Design review of a minibinder against a Hymenobacter DUF4252 domain-containing protein

Target, the DUF4252 domain-containing protein: MKKLLLLAALALAGPRTFAQLPALHAQPDKQDDTIVLTLPDEGRAAWQRAAGVLAARGYTFRYSDADLLTLSTDYIILERMGPIGVFVRVEGHQLLVRCRYLNSADDSISKAQAVRMGGLLGTSREWPELVAIARELGGTAAYYNSGAY

Starting binder: DEEEFEKQAAALARQVLAENGIELDDVLDAGAKKLDDTRILLKFNVLDPDAPDDSDILRYFIYVYVINKNTGKFELVKKIRV

Predicted structure:
């Protein structure tokens, strides 16, 4: 009885997905900062392809971890926007991508903030870059606000 | 309530930018904070008009205004070139 329940539980361990994500939005809300892509490729192959897309867009990598399937870029300056950096994580067929930008409130550039779909004056200037990265990666996009949890 | 604050703050921010001749396209970032029942703090990062377009160095000004939300009167309280 207990061994059969244990084997059934192990057999129910399906493909890897991101656990503990909040409910995803089909369209971005103003506060959303994260795009979750469902991709045809998965795992290390998706992770390596994401690295290629980011490198082709001019990013350099600050941190990468082939076991956790994560990437974090250095911050780069794009036309008419502040320094922007990209974070990617892959779990199974799902890829999570976020951007952060440096927003100095005073006389130093040290405070990173989430790139969100909306800002005080409409769509944030940096959101189109996050969307462009996601579009190049492909798949089906869903959205959420990481700050909500 | 937060949504009403954001709508009011956005309208006041556009007013301050317009009255100072600052183009929205030059605004790199904008934020608002409630100071009290009558005053709102507005912060803008605005592209330095002399900055080269393709520079590896982004040059901008930080403007901080305090505005009376009831009268629409404002004052510049801080300006930093970055």
């Amino acid at each position: 009885m207990k061994k059969l329940l244990l084997l059934a539980a192990l057999a129910l361990a399906g493909p890897r997905t991101f656990a503990q994500l909040p409910a995803l939005h089909a369209q971005p809300d103003k506060q959303d900062d994260t795009i979750v892509l469902t991709l045809p490729d998965e795992g290390r192959a998706a992770w390596q392809r994401a690295a290629g897309v980011l490198a082709a867009r001019g990013y350099t990598f600050r941190y990468s971890d082939a076991d956790l399937l994560t990437l974090s870029t250095d911050y780069i300056i794009l036309e008419r926007m502040g320094p922007i950096g990209v974070f990617v994580r892959v779990e199974g067929h799902q890829l999570l991508v976020r951007c952060r930008y440096l927003n100095s409130a005073d006389d130093s550039i040290s405070k990173a903030q989430a790139v969100r779909m909306g800002g005080l004056l409409g769509t944030s200037r940096e959101w189109p870059e996050l969307v462009a990265i996601a579009r190049e990666l492909g798949g089906t996009a869903a959205y959420y606000n990481s700050g909500a949890y | 309530d937060e949504e009403e604050f954001e709508k009011q703050a956005a309208a006041l921010a556009r007013q301050v930018l317009a009255e100072n001749g600052i183009e929205l396209d030059d605004v790199l970032d904008a934020g608002a904070k409630k100071l009290d029942d009558t005053r709102i703090l507005l912060k803008f990062n605005v592209l330095d008009p002399d900055a080269p377009d393709d520079s590896d160095i982004l040059r901008y000004f930080i403007y901080v205004y305090v505005i009376n939300k009831n009268t629409g009167k404002f004052e510049l309280v801080k300006k930093i070139r970055v």

All structures and binding outcomes here are computer predictions, not measurements.

Round 1 changed binder Arg14 to Leu and Asp29 to Ile. Arg14 had rested on target Leu121, and Asp29 had hydrogen-bonded to target Tyr101. Following these mutations, the binder was predicted to bind more weakly. No reliable complex emerged, possibly because Ile cannot make that hydrogen bond.

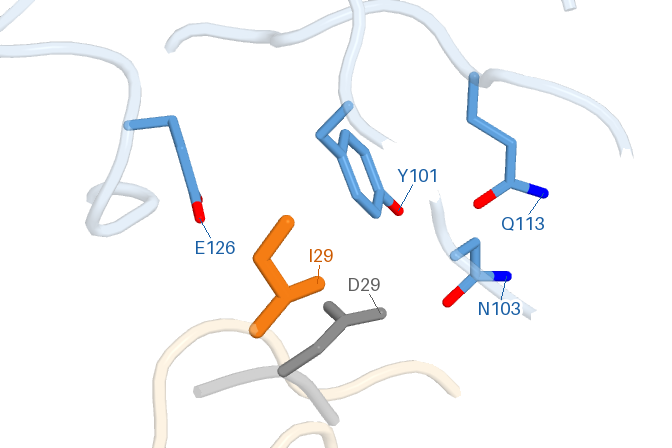
Asp29 to Ile near target Tyr101 and Glu126, with old side chains gray, new ones orange and target residues blue. Only one of the repeated predictions is pictured each time, with dashes for its possible hydrogen bonds; some don't hold up in repeat predictions, and the text doesn't count them.

Round 2 changed Asp29 to His, Gly31 to Tyr, Asn45 to Asp and Tyr63 to Glu. Besides the Asp29 contact, Gly31 had grazed target Leu120 and Asn45 had hydrogen-bonded to target Asn103; Tyr63 had no partner. Versus the baseline, this variant was probably the stronger binder, and it became the new baseline. His29 lay against target Tyr101 and hydrogen-bonded to Glu126, while Asp45 bonded to target Ser104. Replacing an acid near Glu126 with a hydrogen-bond donor plausibly helped, though no mutation was isolated.

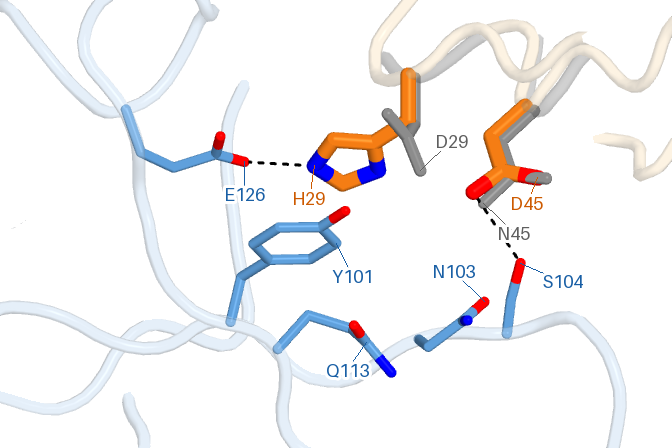
Asp29 to His and Asn45 to Asp, with target Tyr101, Asn103, Ser104 and Glu126.

Round 3 changed Ser55, which had no steady contact, to Glu, and Ile62, which sat against target Ser104, to Thr. The variant showed essentially unchanged predicted binding and was not kept. Thr62 added a hydrogen bond to Ser104, but Glu55 approached target Glu79, so repulsion may have offset a gain.

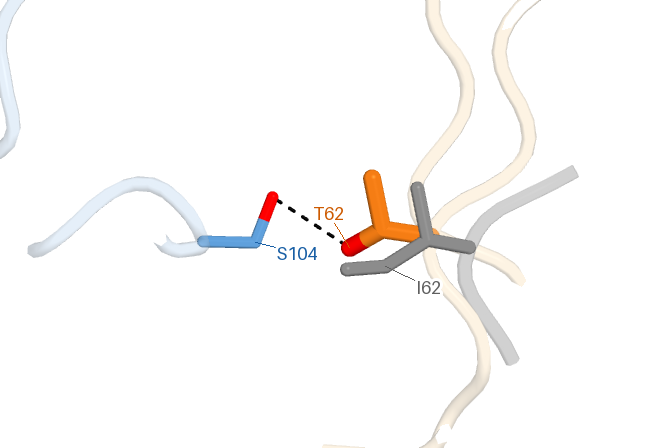
Ile62 to Thr beside target Ser104.

Round 4 changed Ala9 to Val, Ala30 to Ile and Leu58 to Ile. On the target, Ala9 had brushed Leu120, Ala30 had touched Leu120 and Leu121, and Leu58 had covered Ile77 and Gly82. Following these mutations, binding was predicted to weaken. Val9 and Ile30 both met Leu120, but Ile58 left Ile77, and binder Ala32 and Ile62 lost their contacts. The altered branching at 58 may have fitted less well.

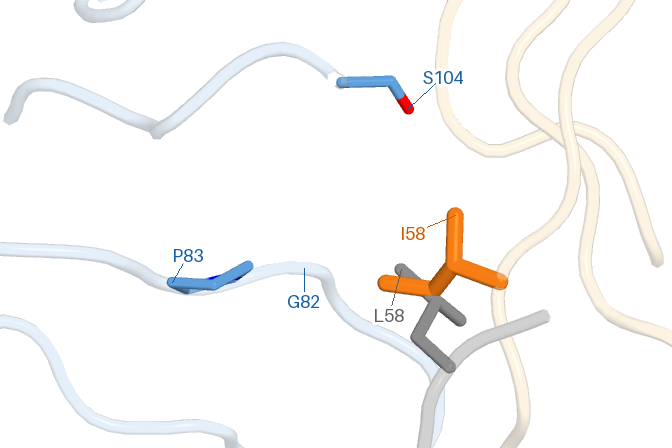
Leu58 to Ile near target Gly82, Pro83 and Ser104, with the old binder overlaid on the new pose.

Round 5 changed Glu6 to Asp, His29 to Tyr and Asp45 to Glu. Glu6 had formed a salt bridge with target Lys30, His29 had engaged target Tyr101 and Glu126, and Asp45 had bonded to target Ser104. Versus the baseline, this was probably a much weaker binder. The model found no dependable pose, perhaps because all three polar contacts had their reach altered at once.

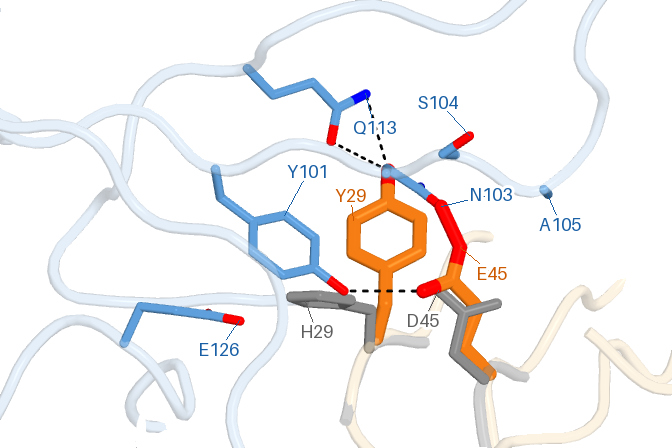
His29 to Tyr and Asp45 to Glu, with target Tyr101, Ser104 and Glu126.

Round 6 changed Leu28, which leaned on target Arg125, to Tyr, and His29, the partner of target Tyr101 and Glu126, to Asp. The variant showed sharply reduced predicted binding. Its placement was uncertain, but restoring an acid near Glu126 could have been unfavorable.

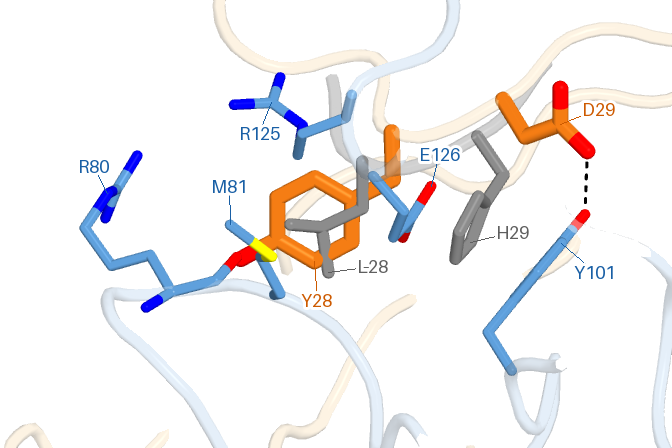
Leu28 to Tyr and His29 to Asp, with target Tyr101, Arg125 and Glu126.

Round 7 changed Glu6 to Gln, Ala30 to Lys and Asp56 to Ser. Their target contacts had been, respectively, the Lys30 salt bridge, the Leu120 and Leu121 pair, and a light touch on Ile77. Following these mutations, the binder was expected to bind far more weakly. The salt bridge and the Ile77 contact disappeared. The binder's new Lys30 still met both leucines, where a charge was probably unwelcome.

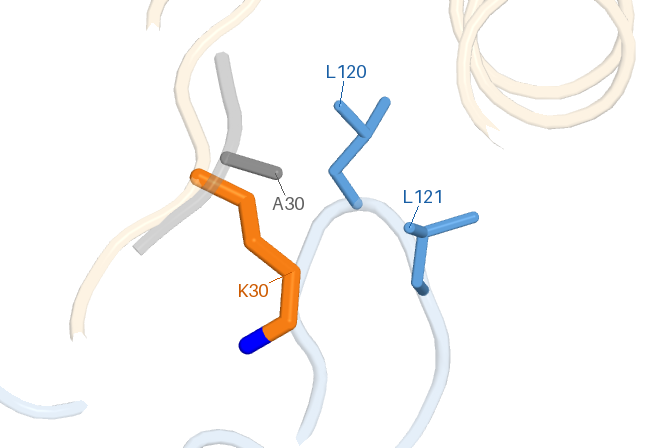
Ala30 to Lys against target Leu120 and Leu121.

Round 8 changed Lys43 to Gln, Asp56 to Tyr and Ile62 to Phe. Lys43 had hydrogen-bonded to target Ser104, Ile62 had rested on it, and Asp56 had skimmed target Ile77. Versus the baseline, the variant was probably the weaker binder. Gln43 bonded to target Asn103 instead, and Phe62 only grazed target Ala105 and Asp106. Tyr56 spread over target Ile77 and Met81 to Pro83, while binder Leu58 lost Ile77. The new packing apparently did not repay those losses.

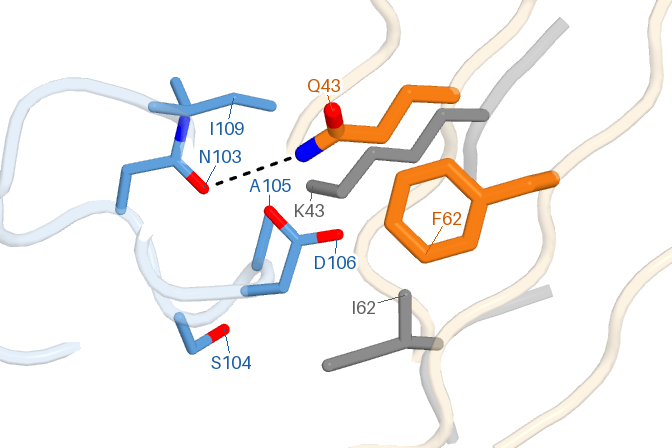
Lys43 to Gln and Ile62 to Phe, along target Asn103 to Asp106.

Round 9 changed Val27 to Met, Leu28 to His and Ala32 to Thr. Val27's backbone and Leu28's side chain had held target Arg125, and Ala32 had touched target Leu120. The variant showed greatly reduced predicted binding. With no credible pose, the cause remained unclear.

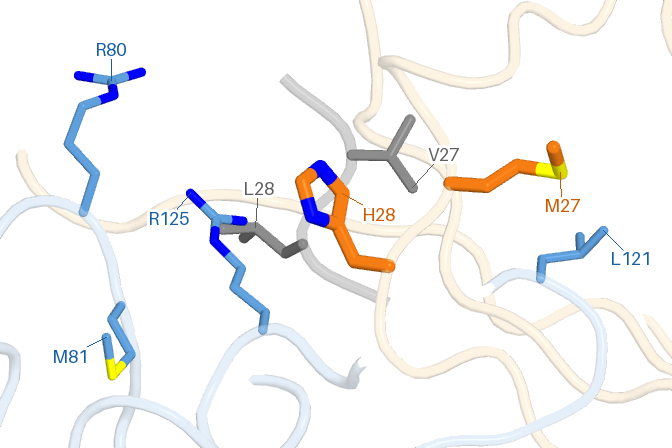
Leu28 to His and Val27 to Met, near target Met81, Leu121 and Arg125.

Round 10 changed His29 to Asp and Tyr31 to Gly. His29 had engaged target Tyr101 and Glu126, whereas Tyr31 had barely reached target Leu120. Following these reversions, predicted binding was far weaker. No convincing complex formed, and His29, with more to lose, was the likelier cause. The starting binder had docked with Asp29, so that acid may be worse tolerated alongside binder Asp45.

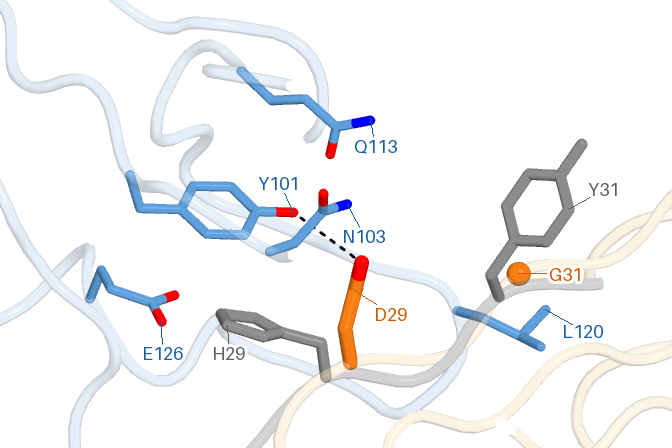
His29 to Asp and Tyr31 to Gly, with target Tyr101, Leu120 and Glu126.

Round 11 changed Tyr31 to Gly, Leu47 to Phe and Asn68 to Asp. Tyr31 had grazed target Leu120, Leu47 had lain against target Arg80, and Asn68 had no partner. Versus the baseline, this was probably the stronger binder, and it was carried forward. Phe47 stayed on Arg80, where an aromatic ring may suit the flat, positive guanidinium group, though its contribution was not separated. Tyr31 appeared dispensable, further implicating His29 in round 10.

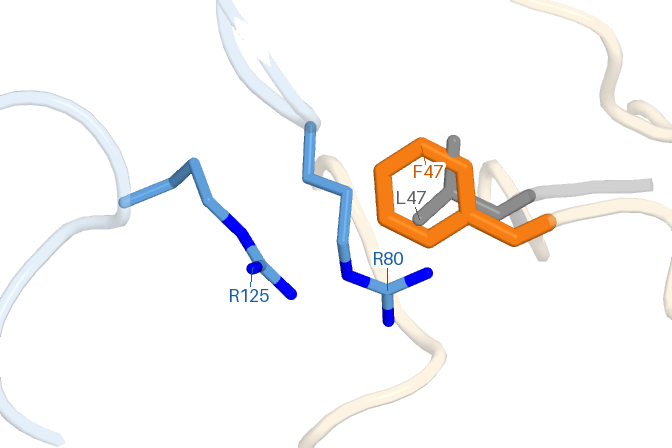
Leu47 to Phe beside target Arg80 and Arg125.

Round 12 changed Arg14 to Asn, Leu24 to Phe, Asp56 to Glu and Leu58 to Tyr. On the target, Arg14 had skimmed Leu120 to Gly122, Leu24 had touched Leu121, Asp56 had brushed Ile77, and Leu58 had spanned Ile77, Arg80 and Gly82. The variant showed much poorer predicted binding. Phe24 kept Leu121, but Tyr58 retained only Ile77, and binder Asp25 lost its salt bridge to Arg80. A looser hold on that target loop was a likely cause.

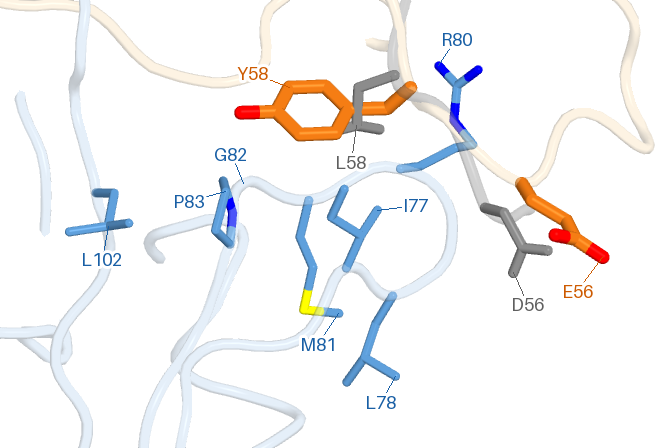
Leu58 to Tyr and Asp56 to Glu, near target Ile77, Arg80 and Gly82.

Round 13 changed Leu41 to Lys and Phe74 to Tyr, neither having had a steady target contact. Following these mutations, the binder was predicted to bind more strongly and became the baseline. Lys41 formed salt bridges with target Asp106 and Asp107, while Tyr74 made no lasting contact. Charge pairing with this acidic loop was the most plausible explanation.

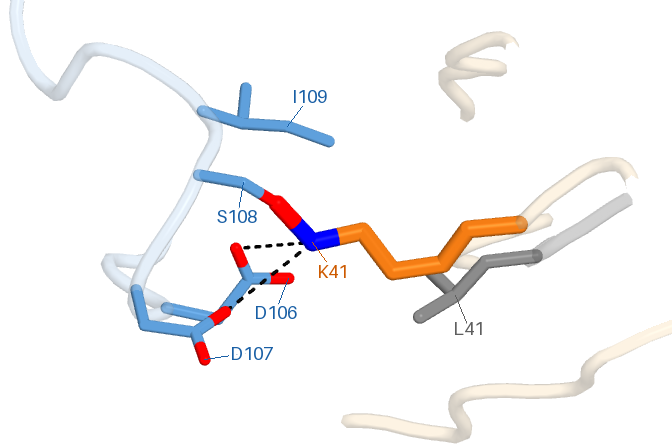
Leu41 to Lys beside target Asp106 and Asp107.

Round 14 changed Ala10 to Trp, His29 to Tyr and Phe47 to Trp. Their target contacts had been, respectively, a graze on Leu120, the Tyr101 and Glu126 pair, and Arg80. Versus the baseline, this was probably a far weaker binder. As with the earlier Tyr29 variant, no trustworthy pose was found; the larger rings may have crowded the interface.

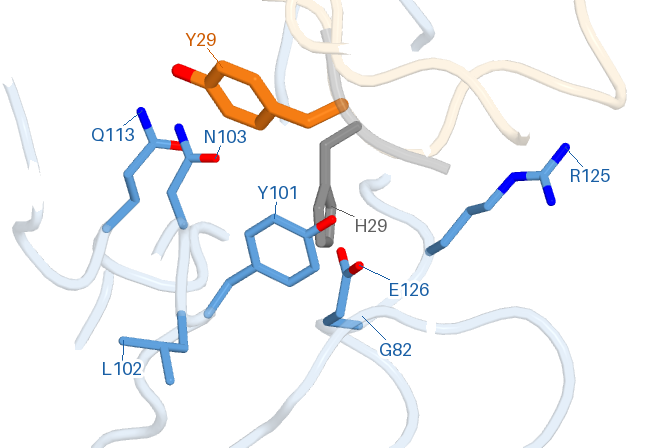
His29 to Tyr near target Tyr101 and Glu126.

Round 15 changed Glu6, paired with target Lys30, to Lys, and Ala30, set against target Leu120 and Leu121, to Val. The variant showed about the same predicted binding and was not adopted. Val30 kept both leucines, around which other binder contacts were traded. The salt bridge vanished without net cost, suggesting it was not essential.

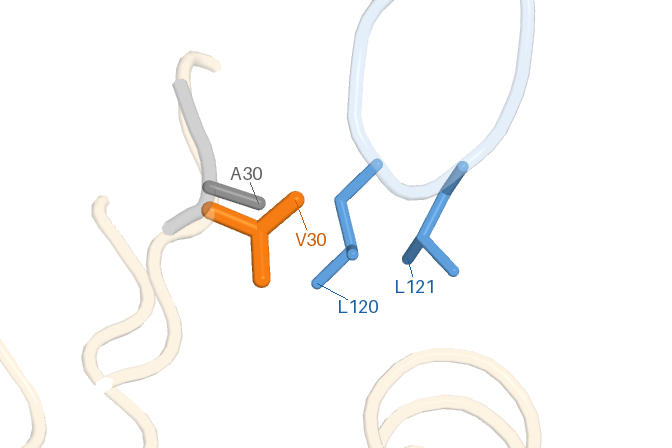
Ala30 to Val against target Leu120 and Leu121.

Round 16 changed Glu6 to Arg, Ala9 to Thr, Asp56 to Tyr and Leu58 to Phe. On the target, Glu6 had paired with Lys30, Ala9 and Asp56 had grazed Leu120 and Ile77 respectively, and Leu58 had covered Ile77, Arg80 and Gly82. Following these mutations, expected binding fell steeply. Tyr56 settled on Ile77, but Phe58 lost contact, Arg6 neared the like-charged Lys30, and binder Lys41 lost target Asp106. Any of these setbacks could have contributed.

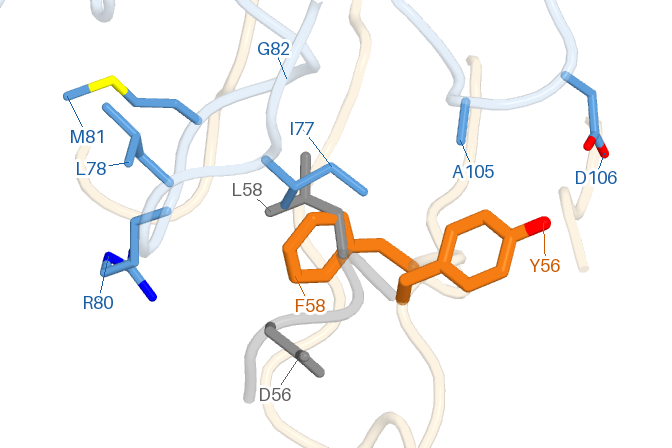
Leu58 to Phe and Asp56 to Tyr, near target Ile77, Arg80 and Gly82.

Round 17 changed Arg14 to Tyr, Asp25 to Glu, Ala30 to Ile and Leu58 to Arg. Arg14 had brushed the target leucines on which Ala30 sat, Asp25 had salt-bridged target Arg80 and Arg125, and Leu58 had covered target Ile77, Arg80 and Gly82. Versus the baseline, this was probably a much weaker binder. Tyr14 and Ile30 packed against Leu121, but Glu25 kept only the backbone hydrogen bonds and Arg58 found no partner. Losing the salt bridges and loop packing likely mattered most.

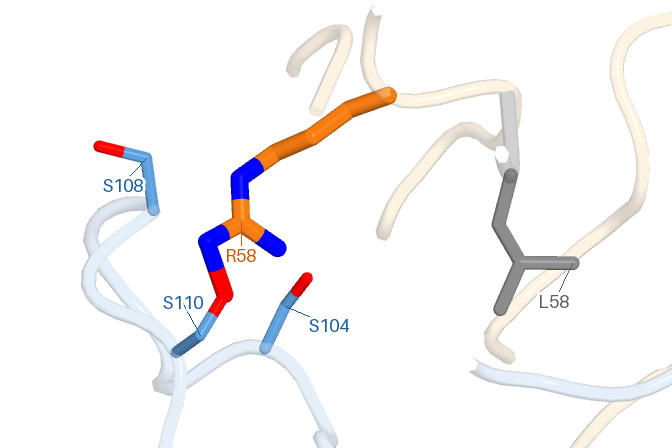
Leu58 to Arg with target Ser104, Ser108 and Ser110, the old binder overlaid on the new pose.

The best design came from round 13 and was predicted to bind far better than the start, with a confidently modelled interface. It carried His29, Lys41, Asp45, Phe47, Glu63, Asp68 and Tyr74.

Final binder: DEEEFEKQAAALARQVLAENGIELDDVLHAGAKKLDDTRIKLKFDVFDPDAPDDSDILRYFIEVYVIDKNTGKYELVKKIRV

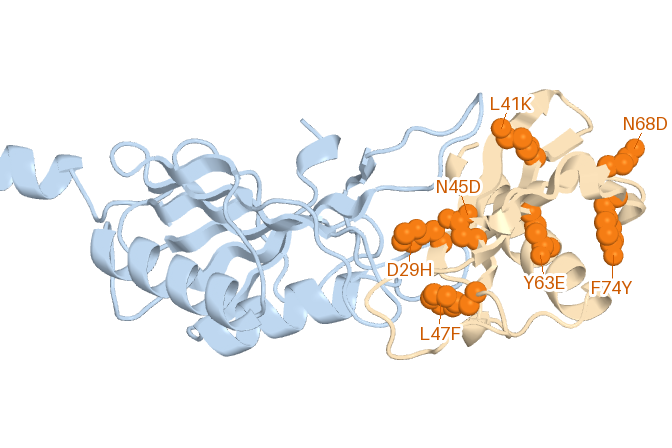
The final complex, target pale blue and binder pale orange, with side chains that differ from the start as orange spheres.

The predictions favored His at binder position 29 for target Tyr101 and Glu126, and Lys41 for target Asp106 and Asp107. Around target Arg80, they favored the acids Asp25 and Asp26 and the ring of Phe47, with binder Asp25 and the Val27 backbone also holding target Arg125. Binder Lys43 and Asp45 supplied hydrogen bonds to target Ser104. Target Leu120 and Leu121 suited nonpolar partners, with Ala or Val at binder position 30, and the target loop from Ile77 to Gly82 suited Leu58.

The predictions argued against replacing His29, Leu28 or Leu58, lengthening Asp25, or putting Lys or Ile at binder position 30. Every round combined mutations, so these preferences remain inferences.